# Designing an antibody against a Corynebacterium matruchotii transcriptional regulator

The target, a transcriptional regulator or possibly one domain of it: MSTREWFTNLPGSPSIKWAAETSGVDRDTISRQLKHDQLSAEIVIKLCQALGKSPVDGLVKTGHIVPEDFNGAGIIGALQRATNQQIITEAGRRMENGKTI

The starting antibody Fv: VH: QVQLQQPGAELVKPGASVKLSCKASGYTFTSYFMHWVKQRPGRGLEWIGRINPSNDITAYNEKFKSKATLQVDKPSSTAYMQLSSLTSEDSAVYYCARSLLENPFHLDYWGQGTTLTVSS VL: QAVVTQESALTTSPGETVTLTCRSSTGAVTERNEPNWVQEKPDHLFTGLIGGKFNRTPGVPARFSGSLIGDKAALTITGGQTEDEAIYFCALVYDQVFVFGGGTKLTVL

The predicted pose of the binder on its target:
Amino acid sequence: MSTREWFTNLPGSPSIKWAAETSGVDRDTISRQLKHDQLSAEIVIKLCQALGKSPVDGLVKTGHIVPEDFNGAGIIGALQRATNQQIITEAGRRMENGKTI
Amino acid sequence: QVQLQQPGAELVKPGASVKLSCKASGYTFTSYFMHWVKQRPGRGLEWIGRINPSNDITAYNEKFKSKATLQVDKPSSTAYMQLSSLTSEDSAVYYCARSLLENPFHLDYWGQGTTLTVSS
Amino acid sequence: QAVVTQESALTTSPGETVTLTCRSSTGAVTERNEPNWVQEKPDHLFTGLIGGKFNRTPGVPARFSGSLIGDKAALTITGGQTEDEAIYFCALVYDQVFVFGGGTKLTVL
């Protein structure tokens, strides 16, 4: 999926004007980035947050990170460094939202 | 058993402000957008805006940006809309409505509305 | 500013199939307009029927379906029931903003 396709497929038929207002980046910069099939990571994150979408998924789909950036030592290392309370808090949040651990 | 509970009526004077409430129950409040919609006789329905209760990010119809302020109180699972500088044009029924997490533009459950009367 | 247009009134009979339409002043309606169909019954009882990519809200009877027909969004009620007598609003999304039609009063005789 191209970055232009990703942007076009966002919920609510967003315009470049909306993206500029939402991200705080001027319209000409966003238009130029999309012309080259790009969006900066900061723009992707802000658009996702405004639409209730995962910024991580947006960064993967726009080519800023690859799924391998989350595999292996990265995830394991974060879990190893997390306090017991952080792990328990996240598990509780997931169970409240109907997710399984 | 999703419910969005709104007071039936509010009577206010011109120039005042009012804070309309929408109490949610039967679902995880922070997992869905809350929207607000205005209905006037002969004018149909107008979308005012939405708020994400988990991060307080709002989006407004430009027409209502200077009129409405959306807020939530997570502990009580209650959404609020404050309307300022009230005029007779603000007399209407105001609904809260919920949208699905993955589909921010799918309004599924609605409150029964609050009838706001602005009268001197 | 975009205008969303619906039939003002339609009449059908129990068991008949009826189709309500929703037209955009800006051009052909597509999935990107995220058509919503909302039912209003007496005493301001609103129910979301269809939204997103023509997804039926859970609990809404299967006789309600959403589609695109030509340049318009459509709500089809297959085998209409007397309790389907109501006002039906269409909403289309333009640049993050819902715009509602004027509503169609459906009478079931």

HC and LC mark the binder's heavy and light chains, each numbered sequentially rather than by an antibody scheme. All structures and binding outcomes here come from computation, not experiment.

At the start, LC CDR1, LC CDR3 and HC CDR3 gather around a target loop running from Pro11 to Ser15, with the target's helical Thr8 and Trp18 on either side. HC CDR1 and CDR2 cover a helix end, target Gln49 to Gly52. Each candidate is made from, and compared with, the best design so far.

## Candidate 1

What do LC p.Glu34Gln and LC p.Gln96Pro do together?

Prediction: They are severely damaging, and the starting design stays. No reliable pose emerges. Originally, LC Glu34 hydrogen-bonds to the target's Gly12 backbone, while LC Gln96 bonds to the Pro11 and Gly12 backbone and packs against Trp18. Proline lacks a backbone NH and may disrupt this network, though either substitution could be responsible.

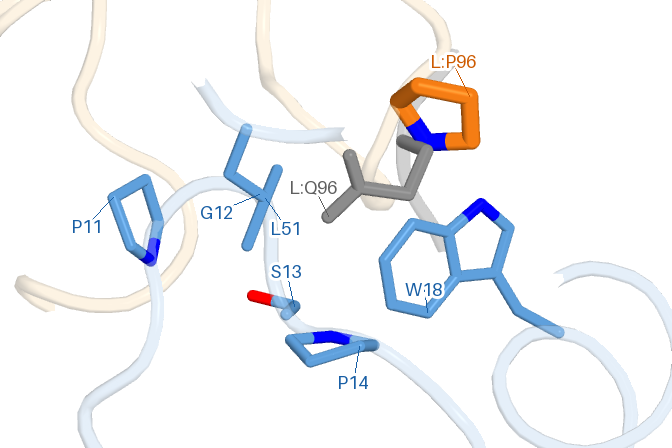
LC p.Gln96Pro is overlaid on the earlier pose near target Pro11, Gly12 and Trp18, with the old side chain gray, the new one orange and target residues blue. Dashes in these pictures mark polar contacts in a single prediction; the discussion ignores those that don't recur across predictions.

## Candidate 2

How does the binder fare with HC p.Ser31Met and HC p.Phe105Asp?

Prediction: Computed binding goes down, so both are dropped. HC position 31 makes no lasting contact either way. HC Phe105 lies against target Pro11 and Gly12; aspartate still touches Pro11 and hydrogen-bonds to the Gly12 backbone. However, the pose shifts and HC contacts with target Gln49, Ala50 and Gly52 disappear. A small charged group probably replaces the ring poorly.

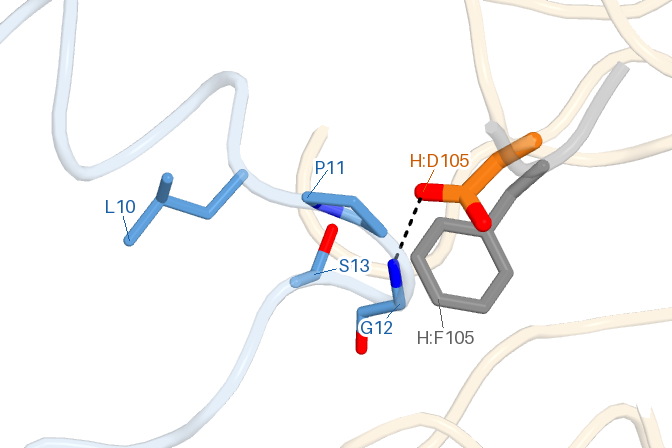
HC p.Phe105Asp appears beside target Pro11 and Gly12, with the old binder overlaid on the new pose.

## Candidate 3

What follows from LC p.Arg32Lys with LC p.Val93Ile?

Prediction: The pair is advantageous and becomes the best design so far. LC Lys32 keeps arginine's backbone hydrogen bond to target Ser13 but not its packing on Thr8. LC Ile93, like valine, rests on target Gly12, where its extra carbon may fill space better. HC Tyr32 also gains a hydrogen bond to target Asn97. Neither substitution can be credited alone.

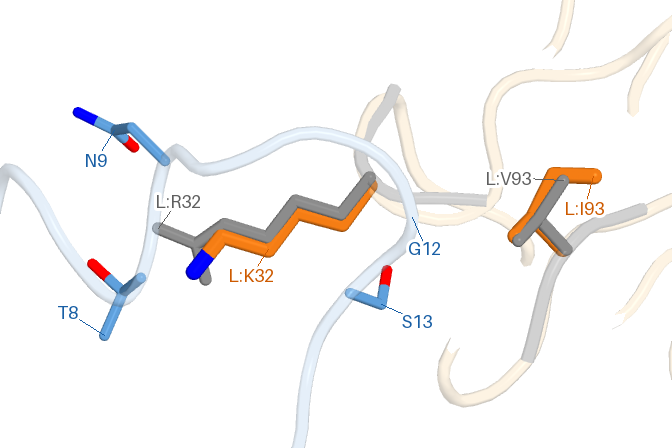
LC p.Arg32Lys and LC p.Val93Ile are shown near target Thr8, Gly12 and Ser13, with the old binder overlaid on the new pose.

## Candidate 4

What is the effect of HC p.Tyr27Glu plus HC p.Phe33Leu?

Prediction: The effect is negative, and neither is kept. HC Phe33 covers target Leu51 and Gly52, whereas leucine only grazes Leu51, suggesting that a broad ring fits better. HC Glu27 loses tyrosine's faint contact with target Glu96, and the bond from HC Tyr32 to target Asn97 also goes.

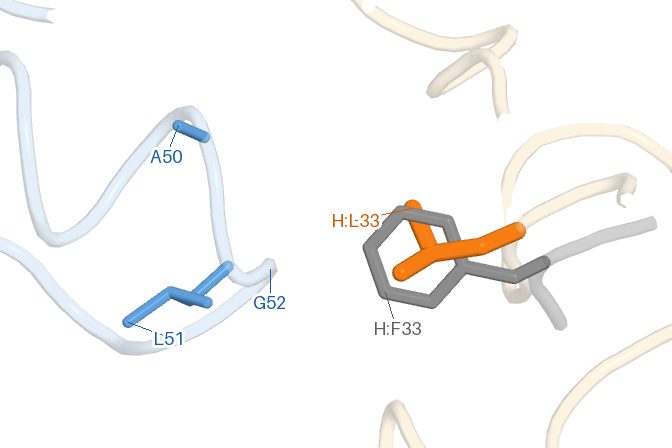
HC p.Phe33Leu is shown with target Ala50, Leu51 and Gly52.

## Candidate 5

What happens with HC p.Phe33Thr and HC p.Phe105Val?

Prediction: They strongly destabilize the complex and are discarded. HC Thr33 loses the packing on target Leu51 and Gly52, and HC Val105 holds target Pro11 but not Gly12. HC Arg50 also loses its bond to the target's Ala50 backbone. These short, branched side chains probably cannot span the surfaces the rings cover.

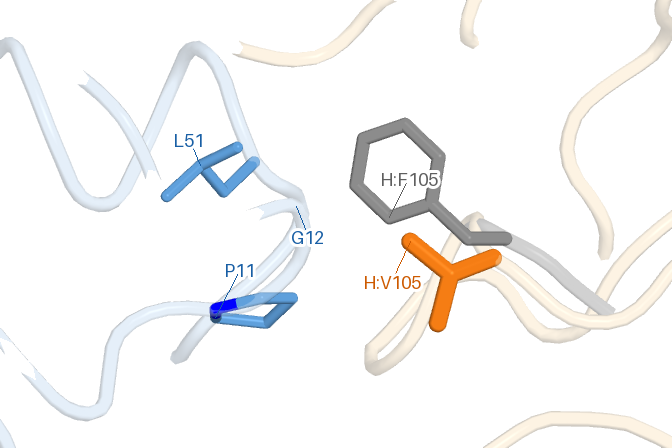
HC p.Phe105Val is shown with target Pro11, Gly12 and Leu51.

## Candidate 6

Where do HC p.Ser31Ala and HC p.Phe105Tyr lead?

Prediction: Computed binding falls sharply, so the pair is left behind. HC Ala31 loses only a marginal contact with target Arg93, and HC Tyr105 packs on target Pro11 and Gly12 just as phenylalanine does. The contacts do not explain the drop; an awkwardly buried hydroxyl is one possibility.

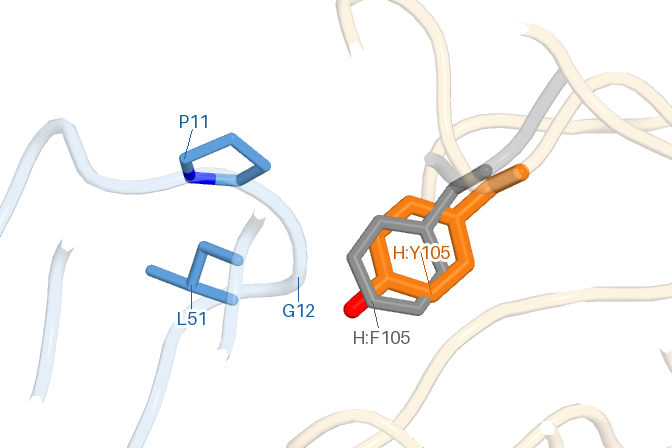
HC p.Phe105Tyr is drawn beside target Pro11, Gly12 and Leu51.

## Candidate 7

How do HC p.Leu100Met and LC p.Glu34Ser affect the complex?

Prediction: The effect is strongly negative, and neither goes forward. LC Ser34 loses glutamate's bond to the target's Gly12 backbone, plausibly because it is too short. HC Met100 loses leucine's packing on target Asn97, and HC Tyr32 stops bonding to that residue. HC Glu62 also comes near the like-charged target Glu21.

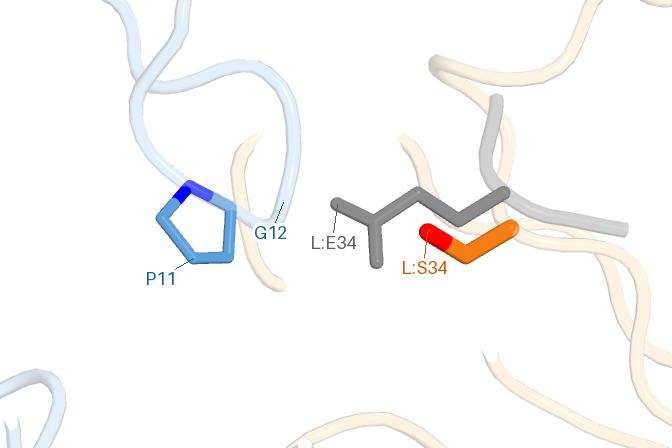
LC p.Glu34Ser is shown with target Pro11 and Gly12.

## Candidate 8

What comes of HC p.Gly26Thr with HC p.Tyr32Leu?

Prediction: They are tolerated, with no clear gain, and are not adopted. HC Leu32 cannot make tyrosine's hydrogen bond to target Asn97. HC Thr26, however, bonds to target Glu96, which glycine only brushes, and HC Val2 and Tyr27 also engage Glu96. Gains and losses may cancel.

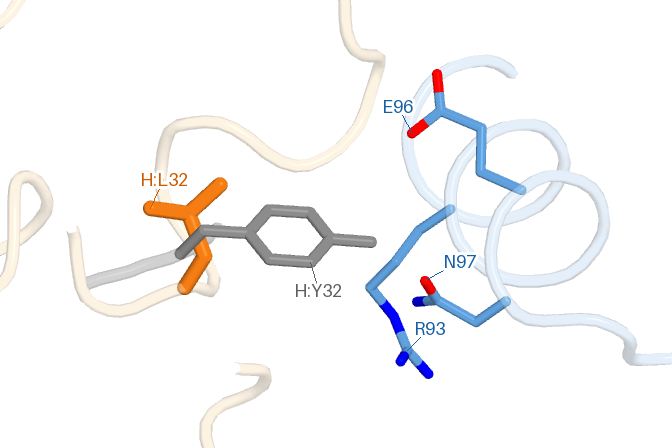
HC p.Tyr32Leu is shown with target Arg93, Glu96 and Asn97.

## Candidate 9

What results from HC p.Phe105Ile and LC p.Lys32Thr?

Prediction: The combination is highly damaging and is set aside. Without a dependable pose, the new contacts are unknown. Before, HC Phe105 packs on target Pro11 and Gly12, and the LC Lys32 backbone bonds to target Ser13. Branching close to the backbone could disturb either grip on this loop.

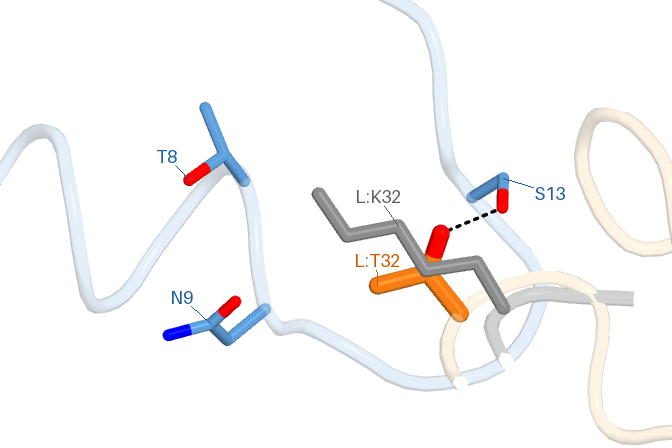
LC p.Lys32Thr is shown with target Thr8, Asn9 and Ser13.

## Candidate 10

How does the design respond to HC p.Tyr27Asn and LC p.Glu34Tyr?

Prediction: Computed binding goes far down, and both are rejected. The binder cannot be placed with confidence. HC Tyr27 has only a glancing contact with target Glu96 to lose, so LC Glu34 is the likelier cause: a bulky ring may not reproduce its bond to the target's Gly12 backbone.

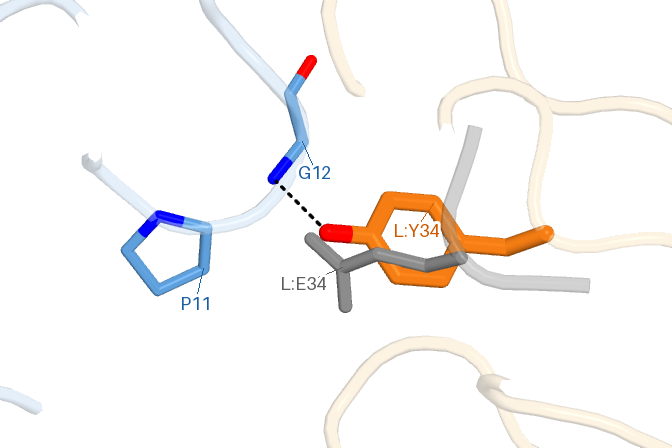
LC p.Glu34Tyr is drawn near target Pro11 and Gly12.

## Candidate 11

What does HC p.Ile57Tyr do on its own?

Prediction: It stabilizes the complex and joins the best design so far. In CDR2, HC Ile57 packs on target Gln49, whereas tyrosine packs on Ala50. HC Asn55 gains a bond to the target's Gln49 backbone and HC Pro104 packs on target Leu51, although LC Asp95 loses its backbone bond with target Gly12. The ring seems to seat the heavy chain better on this helix end.

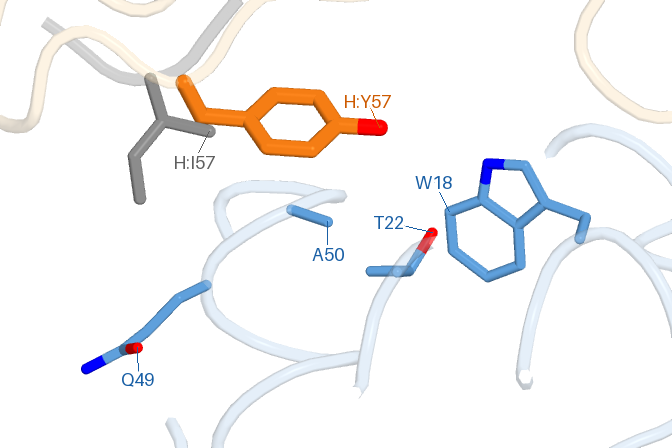
HC p.Ile57Tyr is shown with target Trp18, Thr22, Gln49 and Ala50.

## Candidate 12

What changes with HC p.Gly26Pro and LC p.Asp95Tyr?

Prediction: The complex is greatly destabilized, so neither is retained. LC Asp95 hydrogen-bonds to both the backbone and side chain of target Ser15; tyrosine merely packs there. HC Pro26 loses a faint contact with target Glu96 and may strain its own loop. A new bond from HC Tyr57 to target Trp18 evidently does not compensate.

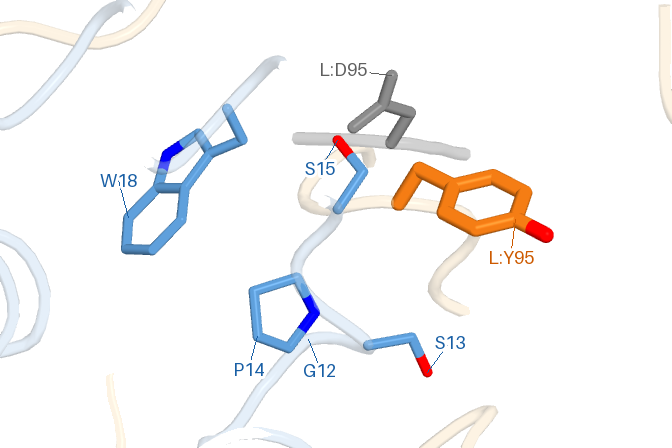
LC p.Asp95Tyr is shown with target Gly12 to Ser15 and Trp18.

## Candidate 13

What is the result of HC p.Arg98Leu with LC p.Asn33Asp?

Prediction: The effect is heavily negative, and the pair is dropped. HC Arg98 only skims target Asn97, as LC Asn33 does target Ser13, and neither replacement holds a contact. HC Pro104 and Phe105 also come away from target Leu51. So large a cost suggests an indirect effect, perhaps on the shape of the binder's loops.

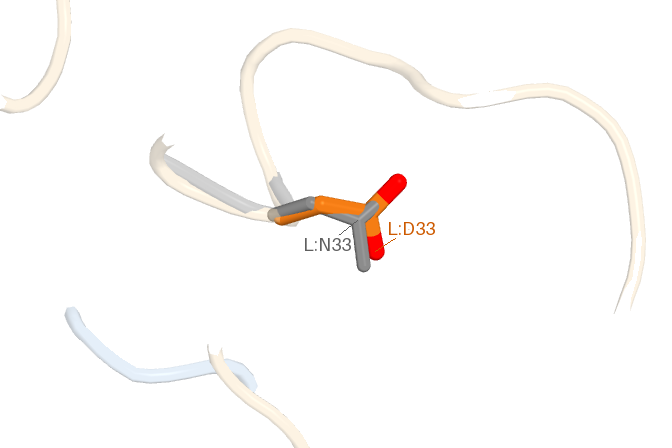
LC p.Asn33Asp is shown, with no target residue near enough to draw.

## Candidate 14

What do HC p.Leu101Ser and LC p.Gln96Val bring?

Prediction: Computed binding goes up, and both enter the best design so far. HC Ser101 hydrogen-bonds to target Arg93, which leucine only grazes. LC Val96 gives up glutamine's side-chain bonds to the target's Pro11 and Gly12 backbone, but keeps the backbone-to-backbone bond with Gly12 and adds Pro14 to its packing on Gly12 and Trp18.

Elsewhere, HC Arg50 loses its bond to target Ala50, and HC Pro104 loosens from target Pro11 and Leu51. Polar pairing with arginine and nonpolar packing beside tryptophan may outweigh these losses, but their shares cannot be separated.

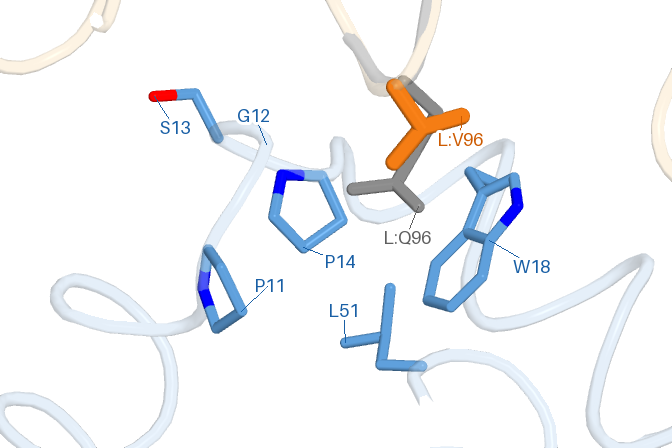
LC p.Gln96Val is shown with target Pro11, Gly12, Pro14 and Trp18.

## Candidate 15

How does HC p.Pro104Asp fare alone?

Prediction: It is very damaging and is not kept. HC Pro104 lightly touches target Pro11 and Leu51, while aspartate finds no steady partner. The pose shifts: new LC contacts form, but HC Phe105 and LC Glu34 lose their holds on target Gly12, and LC Lys32 its bond to target Ser13. Proline probably shapes HC CDR3, and a charge may suit these nonpolar neighbors poorly.

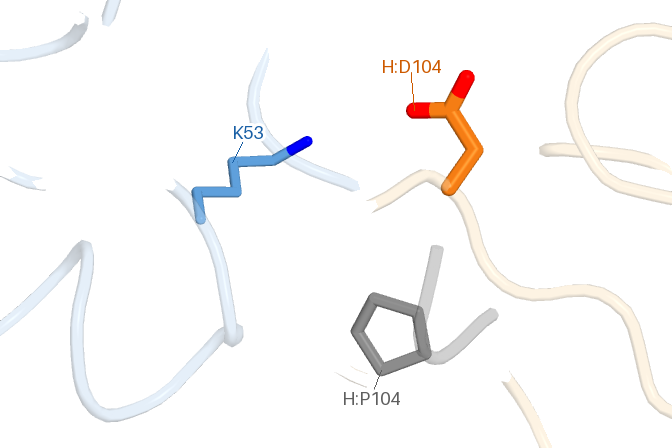
HC p.Pro104Asp appears near target Lys53, with the old binder overlaid on the new pose.

## Candidate 16

What does HC p.Tyr32His do by itself?

Prediction: It is tolerated, leaving computed binding about level, and tyrosine stays. Histidine loses both the hydrogen bond and the packing with target Asn97. As with leucine in candidate 8, this suggests that the contact contributes little.

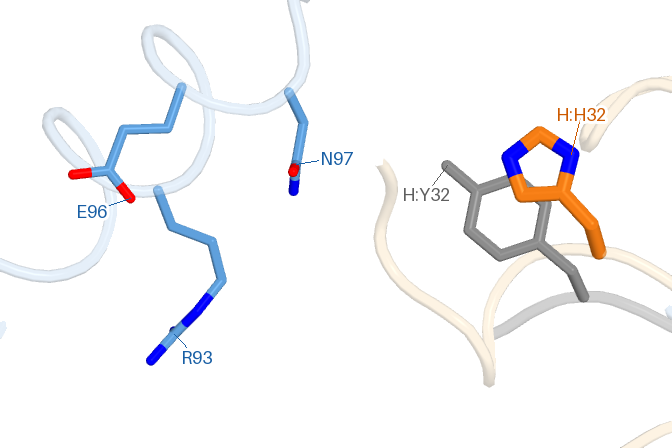
HC p.Tyr32His is drawn with target Arg93, Glu96 and Asn97.

## Candidate 17

What happens when HC p.Phe33Leu accompanies LC p.Ile93Trp?

Prediction: They markedly destabilize the complex and are discarded. No trustworthy pose remains. Leucine may again cover target Leu51 and Gly52 less well than HC Phe33, while tryptophan may crowd the spot where LC Ile93 meets target Gly12.

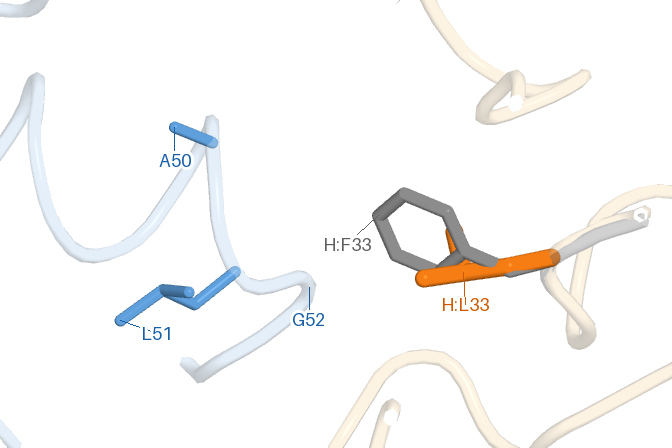
HC p.Phe33Leu is overlaid on the earlier pose beside target Ala50, Leu51 and Gly52.

## The resulting design

Candidate 14 is the best overall: VH: QVQLQQPGAELVKPGASVKLSCKASGYTFTSYFMHWVKQRPGRGLEWIGRINPSNDYTAYNEKFKSKATLQVDKPSSTAYMQLSSLTSEDSAVYYCARSLSENPFHLDYWGQGTTLTVSS VL: QAVVTQESALTTSPGETVTLTCRSSTGAVTEKNEPNWVQEKPDHLFTGLIGGKFNRTPGVPARFSGSLIGDKAALTITGGQTEDEAIYFCALIYDVVFVFGGGTKLTVL

It carries HC p.Ile57Tyr and p.Leu101Ser with LC p.Arg32Lys, p.Val93Ile and p.Gln96Val. Its predicted binding is far better than the starting design's, and its interface is modelled with confidence.

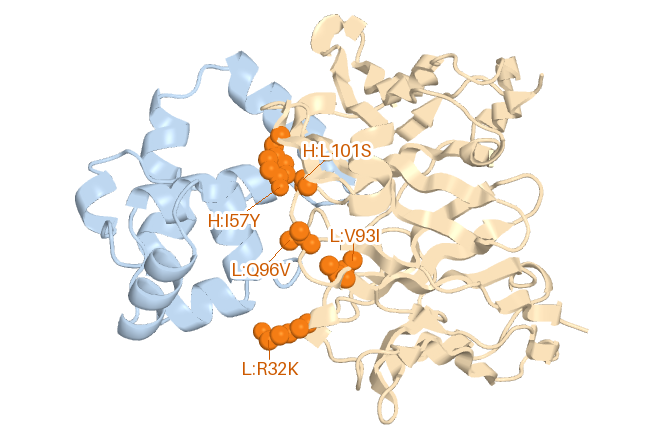
The whole final complex shows the target in pale blue, the binder in pale orange and the side chains changed from the start as orange spheres.

## What this target wants from a binder

Around the target's Pro11 to Ser15 loop, the predictions favor hydrogen bonds flanked by close nonpolar packing. LC Glu34 bonds to the target's Gly12 backbone, LC Asp95 to Ser15, and LC Lys32 to Thr8 and Ser13. Modest aliphatic side chains at LC 93 and 96 rest on the loop, while HC Phe105 spans target Pro11, Gly12 and Leu51, with HC Pro104 probably holding it in position.

At the target's Gln49 to Gly52 patch, they favor aromatic rings, HC Phe33 and Tyr57, alongside a hydrogen bond from HC Asn55. Toward the target's C-terminus, the favored design is polar: HC Ser101 bonds to target Arg93, and HC Glu102 forms a salt bridge with target Lys99. HC position 32 appears more forgiving.

The predictions argue against aspartate at HC 104 and against replacing HC Phe33, HC Phe105, LC Glu34 or LC Asp95. They also caution against proline at LC 96 and tryptophan at LC 93. Only the HC 104 warning rests on a lone substitution; the others are inferred from pairs.